# Nanobody mutations against a Wzt C-terminal domain-containing protein

The target was a bacterial Wzt C-terminal domain-containing protein, possibly a single domain of it.

Target sequence: MQTIKPNVKAMLLCDMVITEKGTGKNSLIGIFESISVKQFPCIYGRMGVYINFTGALGKYTFRLELVDVEENVTIGVSTVSDFEVVDKLKTVNLVFILEGLKFNHPGRYEFRFFANDQICENKTFSVEKI

Starting nanobody: EVQLVESGGGLVKPGGSLRLSCAASGFTISTAAMAWFRQAPGKEREFVSAILWDGSTHYADSVKGRFTISRDNAKNSLYLQMNSLRAEDTAVYYCARLRDVNGFVYFGNPDYWGQGTLVTVSS

The two are predicted to dock like this:
Amino acid sequence: MQTIKPNVKAMLLCDMVITEKGTGKNSLIGIFESISVKQFPCIYGRMGVYINFTGALGKYTFRLELVDVEENVTIGVSTVSDFEVVDKLKTVNLVFILEGLKFNHPGRYEFRFFANDQICENKTFSVEKI
Amino acid sequence: EVQLVESGGGLVKPGGSLRLSCAASGFTISTAAMAWFRQAPGKEREFVSAILWDGSTHYADSVKGRFTISRDNAKNSLYLQMNSLRAEDTAVYYCARLRDVNGFVYFGNPDYWGQGTLVTVSS
């Protein structure tokens, strides 16, 4: 492969990400490992995926996939193309804001993070009926 | 009015090749996420391949390495090159436009479907 695989230091799911103008600082609100819903199918209004990594150098296409683990089906994908990293020692933060996710059933779901088609990290969470 | 019209289906022997085309009208294909789905007799319609507006491509595991999705923005057309065809590839193939919500592209629940073109892989 043509590029160095990033070293992911954090991958967190949250209700909201606030990015401070001027400083670029991120605040992660409502970090979670599970989602509780009353009825299915469920339209989940909004969530954030925060990813923090080092050790990248060069040009990247990053991909975030959401997978229904129970059915072994990819629900969807988000990409960040043409991302240049010029300093492999610098920490990079990526924020994905996902709106209107549809969950058809309770169970385990997984975000998978790729850099230039190489898997770097995943984060499993559960969707539970209450 | 959005329209998607598939063509290029037919009968082909195992190991053979076939190229499907989808002519799009009513929107600009380069600004959309486009996909091929297929439905075999007695089975649910399943995702085959997608191409996003940035040119990135995605494939179901069952077709990876054998099928190639592409588009021609000047002709506003989507293509699926199918190589090394197997009997299990027999299906009606559908061109579709995928939903994109805030940069997240759903591989299920397309906005629009074509009419379909039949591909039969048989000796």
């Amino acid at each position: 492969m043509q590029t160095i695989k990033p070293n992911v230091k954090a991958m967190l799911l949250c209700d909201m990400v606030i990015t401070e103008k001027g400083t670029g600082k991120n605040s992660l609100i409502g970090i979670f490992e599970s989602i509780s819903v009353k009825q299915f199918p469920c339209i989940y209004g909004r969530m954030g995926v925060y990813i923090n990594f080092t050790g990248a150098l060069g040009k990247y296409t990053f991909r975030l996939e959401l997978v229904d683990v129970e059915e072994n089906v990819t629900i969807g994908v988000s990409t960040v193309s043409d991302f240049e990293v010029v300093d492999k020692l610098k920490t990079v933060n990526l924020v994905f804001i996902l709106e209107g996710l549809k969950f058809n059933h309770p169970g385990r779901y997984e975000f998978r993070f790729f850099a230039n088609d190489q898997i770097c990290e995943n984060k499993t969470f559960s969707v539970e009926k209450i | 009015e959005v329209q998607l019209v598939e063509s290029g289906g037919g009968l082909v022997k195992p190991g053979g090749s076939l190229r499907l085309s989808c002519a799009a009208s009513g929107f600009t294909i380069s600004t959309a996420a486009m996909a091929w789905f297929r439905q075999a007799p007695g089975k649910e319609r399943e995702f085959v391949s997608a191409i996003l507006w940035d040119g990135s491509t995605h494939y179901a595991d069952s077709v990876k390495g054998r099928f190639t999705i592409s588009r021609d923005n000047a002709k506003n057309s989507l293509y699926l090159q199918m190589n090394s065809l197997r009997a299990e590839d027999t299906a009606v193939y559908y061109c579709a436009r995928l939903r994109d919500v805030n940069g997240f592209v759903y591989f299920g629940n397309p906005d629009y479907w074509g009419q379909g073109t039949l591909v039969t892989v048989s000796s």

The site lay mainly on β-strands, around target residues Thr74 to Thr79 and Ile97 to Lys102, which offered hydrophobic side chains and backbone hydrogen-bonding groups. The nanobody engaged it chiefly through CDR3. Numbering is sequential along each chain and follows no antibody scheme.

All structures and binding effects here were computed, and would need confirming by experiment. Each mutant was made from and compared with the baseline, the best design up to that point.

## G103Q

Binder Gly103, in CDR3, made a backbone hydrogen bond to target Ser78. Replacing it with glutamine was expected to reduce affinity. The mutant could not be placed reliably on the target, so the cause is uncertain, but a side chain may have crowded this close backbone approach.

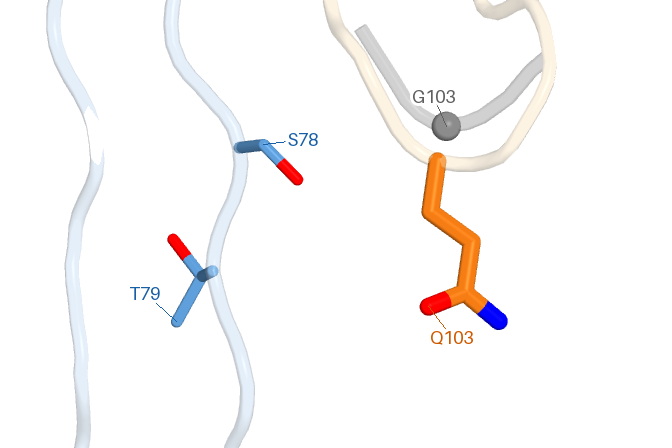
G103Q beside target Ser78 and Thr79, with the old residue in gray, the new one in orange and the target's residues in blue. Dashes in these pictures mark polar contacts in a single prediction; the text goes by what most predictions agree on, which may be fewer bonds.

## G103L

The same glycine, bonded to target Ser78, was changed to leucine. This mutant was predicted to bind far worse, and its position on the target was also uncertain. With both a polar and a hydrophobic replacement disfavored, glycine's small size or backbone flexibility probably mattered.

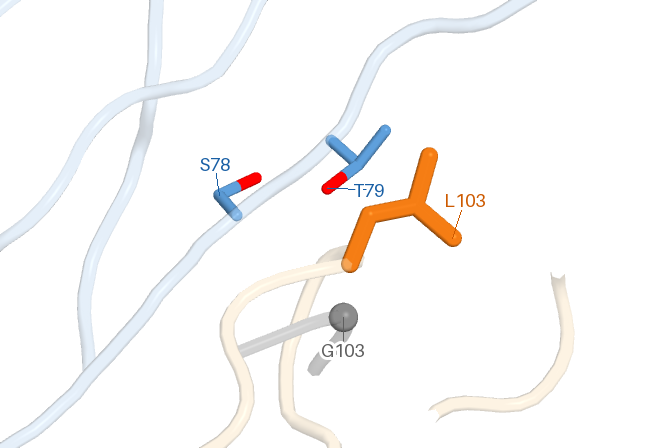
G103L with target Ser78 and Thr79.

## N102H

Histidine replaced binder Asn102, which hydrogen-bonded to the backbone of target Ile97. Predicted binding was about the same, and asparagine stayed. The histidine bonded to target Glu99 instead, suggesting an even exchange of polar contacts.

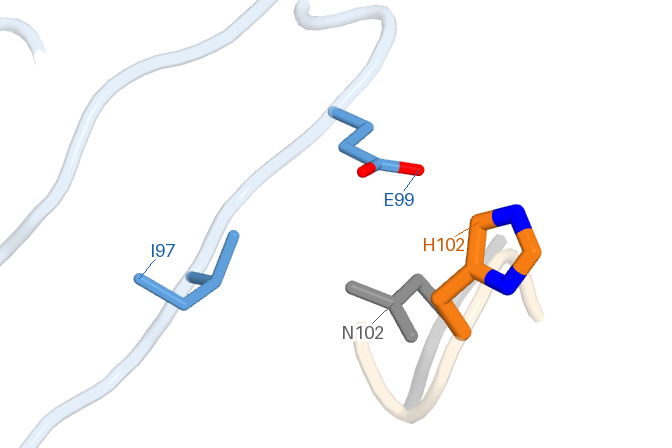
N102H with target Ile97 and Glu99.

## L52H

Binder Leu52, in CDR2, only grazed target Val77 and Thr79. Its mutation to histidine was computed to be neutral and was not kept. The new ring was just as marginal a contact, which probably explains the indifference.

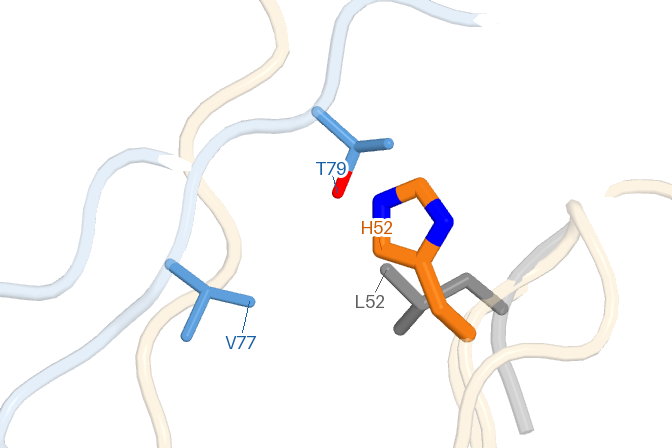
L52H near target Val77 and Thr79.

## V105L

Binder Val105, paired backbone to backbone with target Val77, became leucine. The predicted effect was strongly negative. No dependable bound arrangement emerged, but β-branched valine favors an extended backbone, and leucine may have supported the pairing less well or been too large.

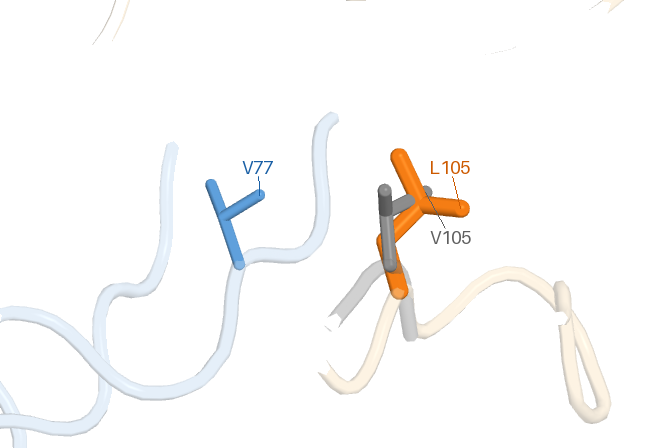
V105L opposite target Val77.

## Y106D

Binder Tyr106 rested against target Ile75 and Leu101 and hydrogen-bonded to the backbone of Gly100 and Leu101. With aspartate there, the nanobody was predicted to bind far worse. The complex could not be modelled with confidence; plausibly, a short charged group was a poor substitute for a ring on this hydrophobic patch.

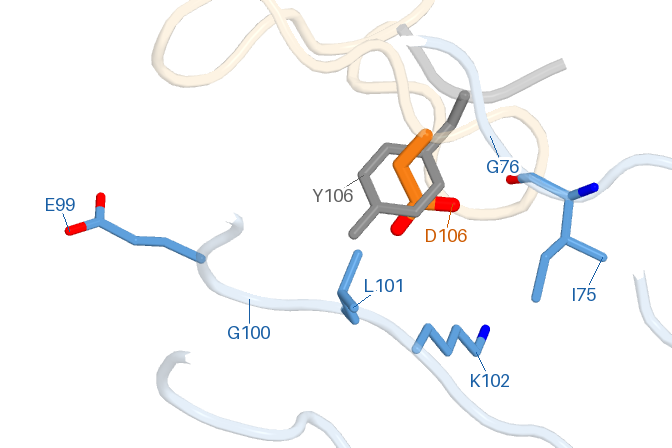
Y106D among target Ile75, Gly100, Leu101 and Lys102.

## G108N

Asparagine replaced binder Gly108, which had only brushed target Ile75. The mutation was expected to enhance affinity greatly, and it entered the baseline. Asn108 lay against Ile75 and hydrogen-bonded to the backbone of target Lys102, while binder Tyr106 gained contact with target Gly100. The benefit likely came from bridging the site's two strand segments.

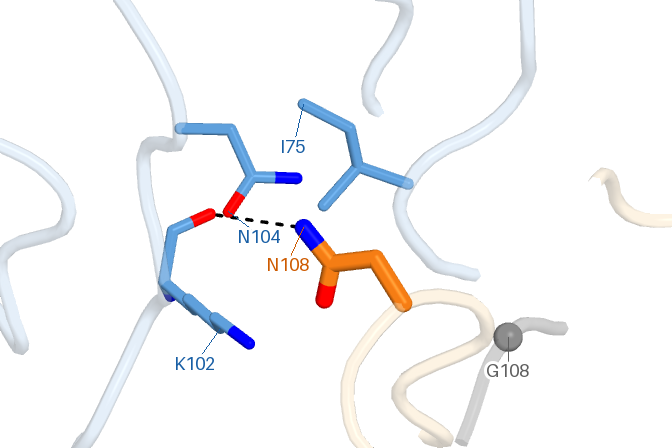
G108N with target Ile75, Lys102 and Asn104.

## N102S

In the new baseline, binder Asn102 hydrogen-bonded to target Glu99. A mutant carrying serine there was inferior by the score and was dropped. Serine scarcely reached target Ile97 and Glu99. Since histidine had been tolerated, the position seemed to need a polar side chain long enough to form a bond.

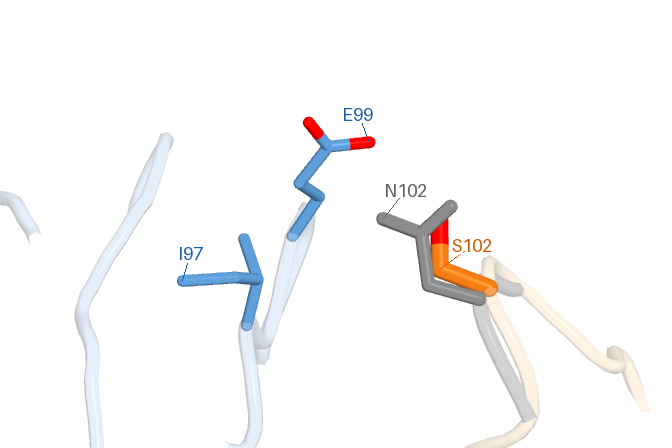
N102S with target Ile97 and Glu99.

## N108Q

Binder Asn108, which touched target Ile75 and bonded to the Lys102 backbone, was lengthened to glutamine. Expected affinity hardly moved, so asparagine remained. Glutamine preserved both interactions and added packing against Lys102, but binder Phe104 lost contact with target Leu101, as did binder Tyr106 with target Gly100. The gain and losses may have cancelled.

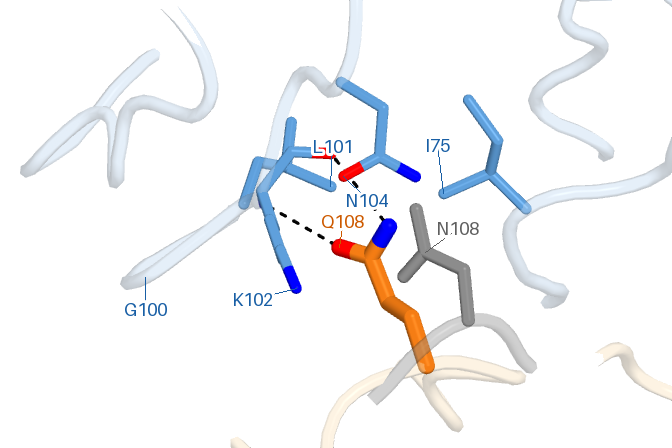
N108Q with target Ile75, Gly100, Leu101 and Lys102.

## F107M

Binder Phe107 covered target Thr74 through Val77 and shared a backbone hydrogen bond with Ile75. Methionine in its place was computed to be highly unfavorable. The bond and most contacts survived, with only target Gly76 lost. That alone hardly explains so large an effect, though a flat, rigid ring may cover a glycine-containing strand better than a flexible chain.

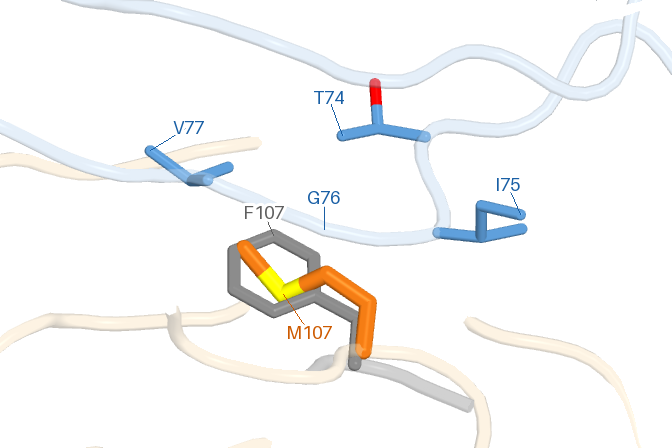
F107M over target Thr74, Ile75, Gly76 and Val77.

## Y106D with Asn108 present

Aspartate again replaced binder Tyr106, which now bonded to the backbone of target Glu99 and lay against Gly100 and Leu101. The mutation was expected to reduce affinity sharply, and tyrosine stayed. Asp106 touched Leu101 and bonded to the target Lys102 backbone, while binder Phe47 and Phe104 gained contacts with target Val73 and Leu66, respectively. These additions apparently could not offset losing the ring and placing a negative charge near Glu99.

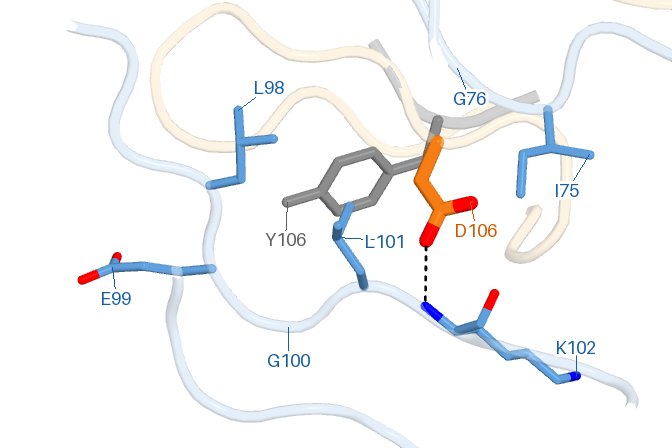
Y106D with target Glu99, Gly100, Leu101 and Lys102.

## I29F/H58F/V101I/N109R

Four binder residues changed together. Ile29 in CDR1 had no consistent target contact, His58 in CDR2 leaned on target Val77, Val101 skimmed target Glu99, and Asn109 lay against target Lys102. The mutant was predicted to bind better, and all four mutations were carried forward.

Phe29 still lacked a steady partner, and Ile101 remained marginal. Phe58 added target Arg63 to its Val77 contact. Arg109 kept Lys102, reached target Ile43 and bonded to the target Gly100 backbone. The new contacts suggest contributions from positions 58 and 109, but neither mutation was tested alone.

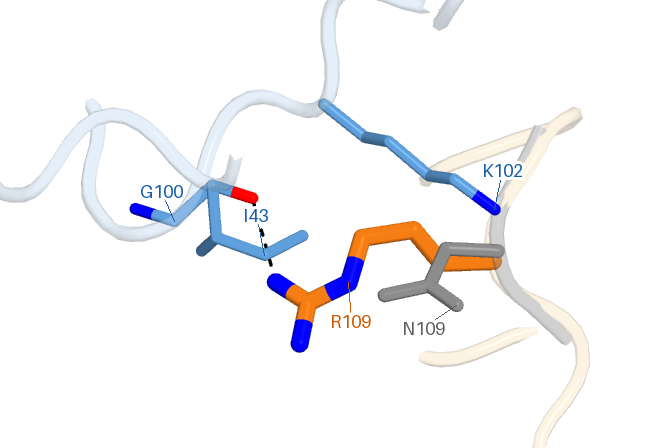
N109R with target Ile43, Gly100 and Lys102.

## I101T/N102H/G103F/V105A

Before these CDR3 mutations, binder Ile101 lightly touched target Glu99, Asn102 bonded to the target Ile97 backbone, and Gly103 and Val105 used their backbones to bond to target Ser78 and Val77. The combination was far inferior by the score and was discarded. It gave no trustworthy binding geometry. Losing Gly103 is a plausible cause given the earlier mutants, but the effects cannot be separated.

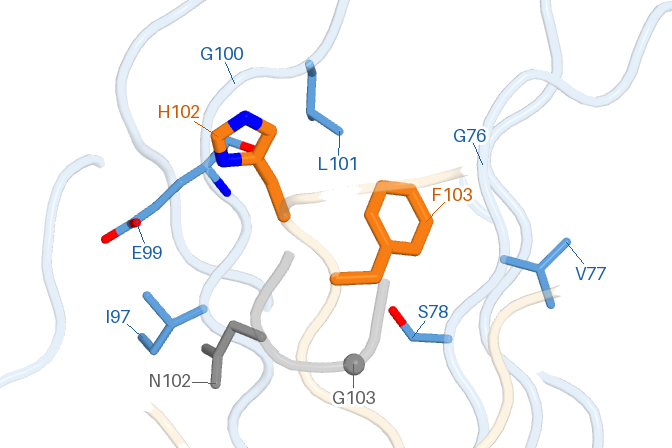
G103F and N102H with target Val77, Ser78, Ile97 and Glu99.

## Y106H

Binder Tyr106, still bonded to the target Glu99 backbone and touching Gly100 and Leu101, became histidine. The predicted effect was positive, and this mutant became the baseline. His106 kept those interactions, and binder Phe104 gained contact with target Leu66. Because Y106D had also gained that contact, it cannot be the whole explanation. A smaller ring probably fitted well, retaining flat packing and hydrogen bonding without aspartate's negative charge.

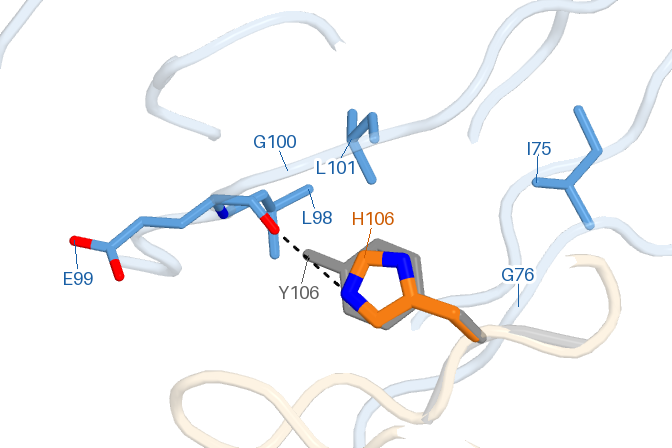
Y106H with target Glu99, Gly100 and Leu101.

## F58Y/G103L/H106K/R109N

In the baseline, binder Phe58 touched target Arg63 and Val77, Gly103 bonded to target Ser78, His106 engaged target Glu99 through Leu101, and Arg109 met target Ile43, Gly100 and Lys102. Changing all four was computed to be very unfavorable, and the baseline stood. The new contacts could not be established. G103L had been strongly disfavored alone and may have sufficed, although the other mutations could have contributed.

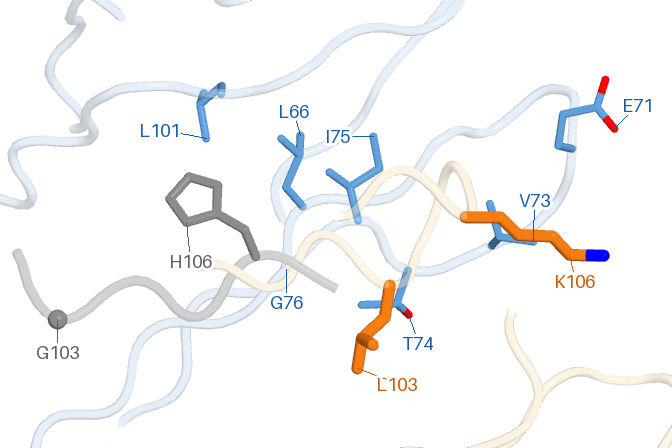
H106K and G103L laid onto the baseline's pose, with target Leu66, Ile75, Gly76 and Leu101 among the residues drawn.

## The resulting design and the target's preferences

The best design was I29F/H58F/V101I/Y106H/G108N/N109R. It was predicted to bind far better than the starting nanobody, and its interface was modelled with confidence.

Final nanobody: EVQLVESGGGLVKPGGSLRLSCAASGFTFSTAAMAWFRQAPGKEREFVSAILWDGSTFYADSVKGRFTISRDNAKNSLYLQMNSLRAEDTAVYYCARLRDINGFVHFNRPDYWGQGTLVTVSS

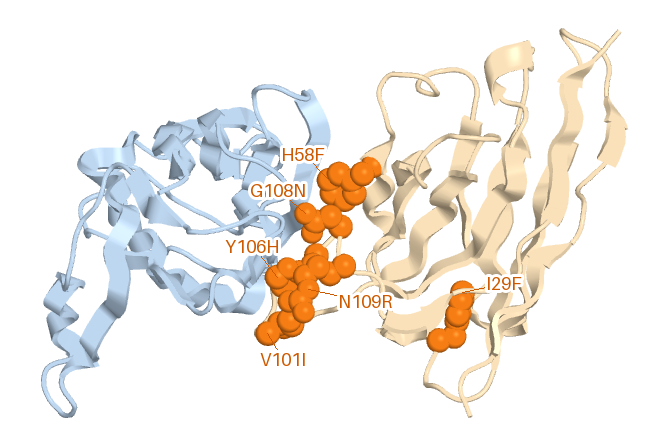
The whole final complex, with the target in pale blue, the binder in pale orange and side chains that differ from the start as orange spheres.

The predictions favored a CDR3 running along the target strand, with the backbones of binder Gly103, Val105 and Phe107 bonded to target Ser78, Val77 and Ile75. Binder Phe107 covered that strand, while Phe104, never mutated, sat among hydrophobic target residues including Leu66, Leu98 and Leu101. Outside CDR3, binder Leu52 and Phe58 met target Val77, and framework Asp61 bonded to target Asn72.

Along target Ile97 to Lys102, the predictions favored residues able to hydrogen-bond: asparagine or histidine at binder position 102, a polar ring at 106 with histidine ahead of tyrosine, and asparagine or glutamine at 108. Phe58 and Arg109 were supported only as part of a group. The predictions argued against replacing binder Gly103, and against serine at 102, leucine at 105, aspartate at 106 and methionine at 107.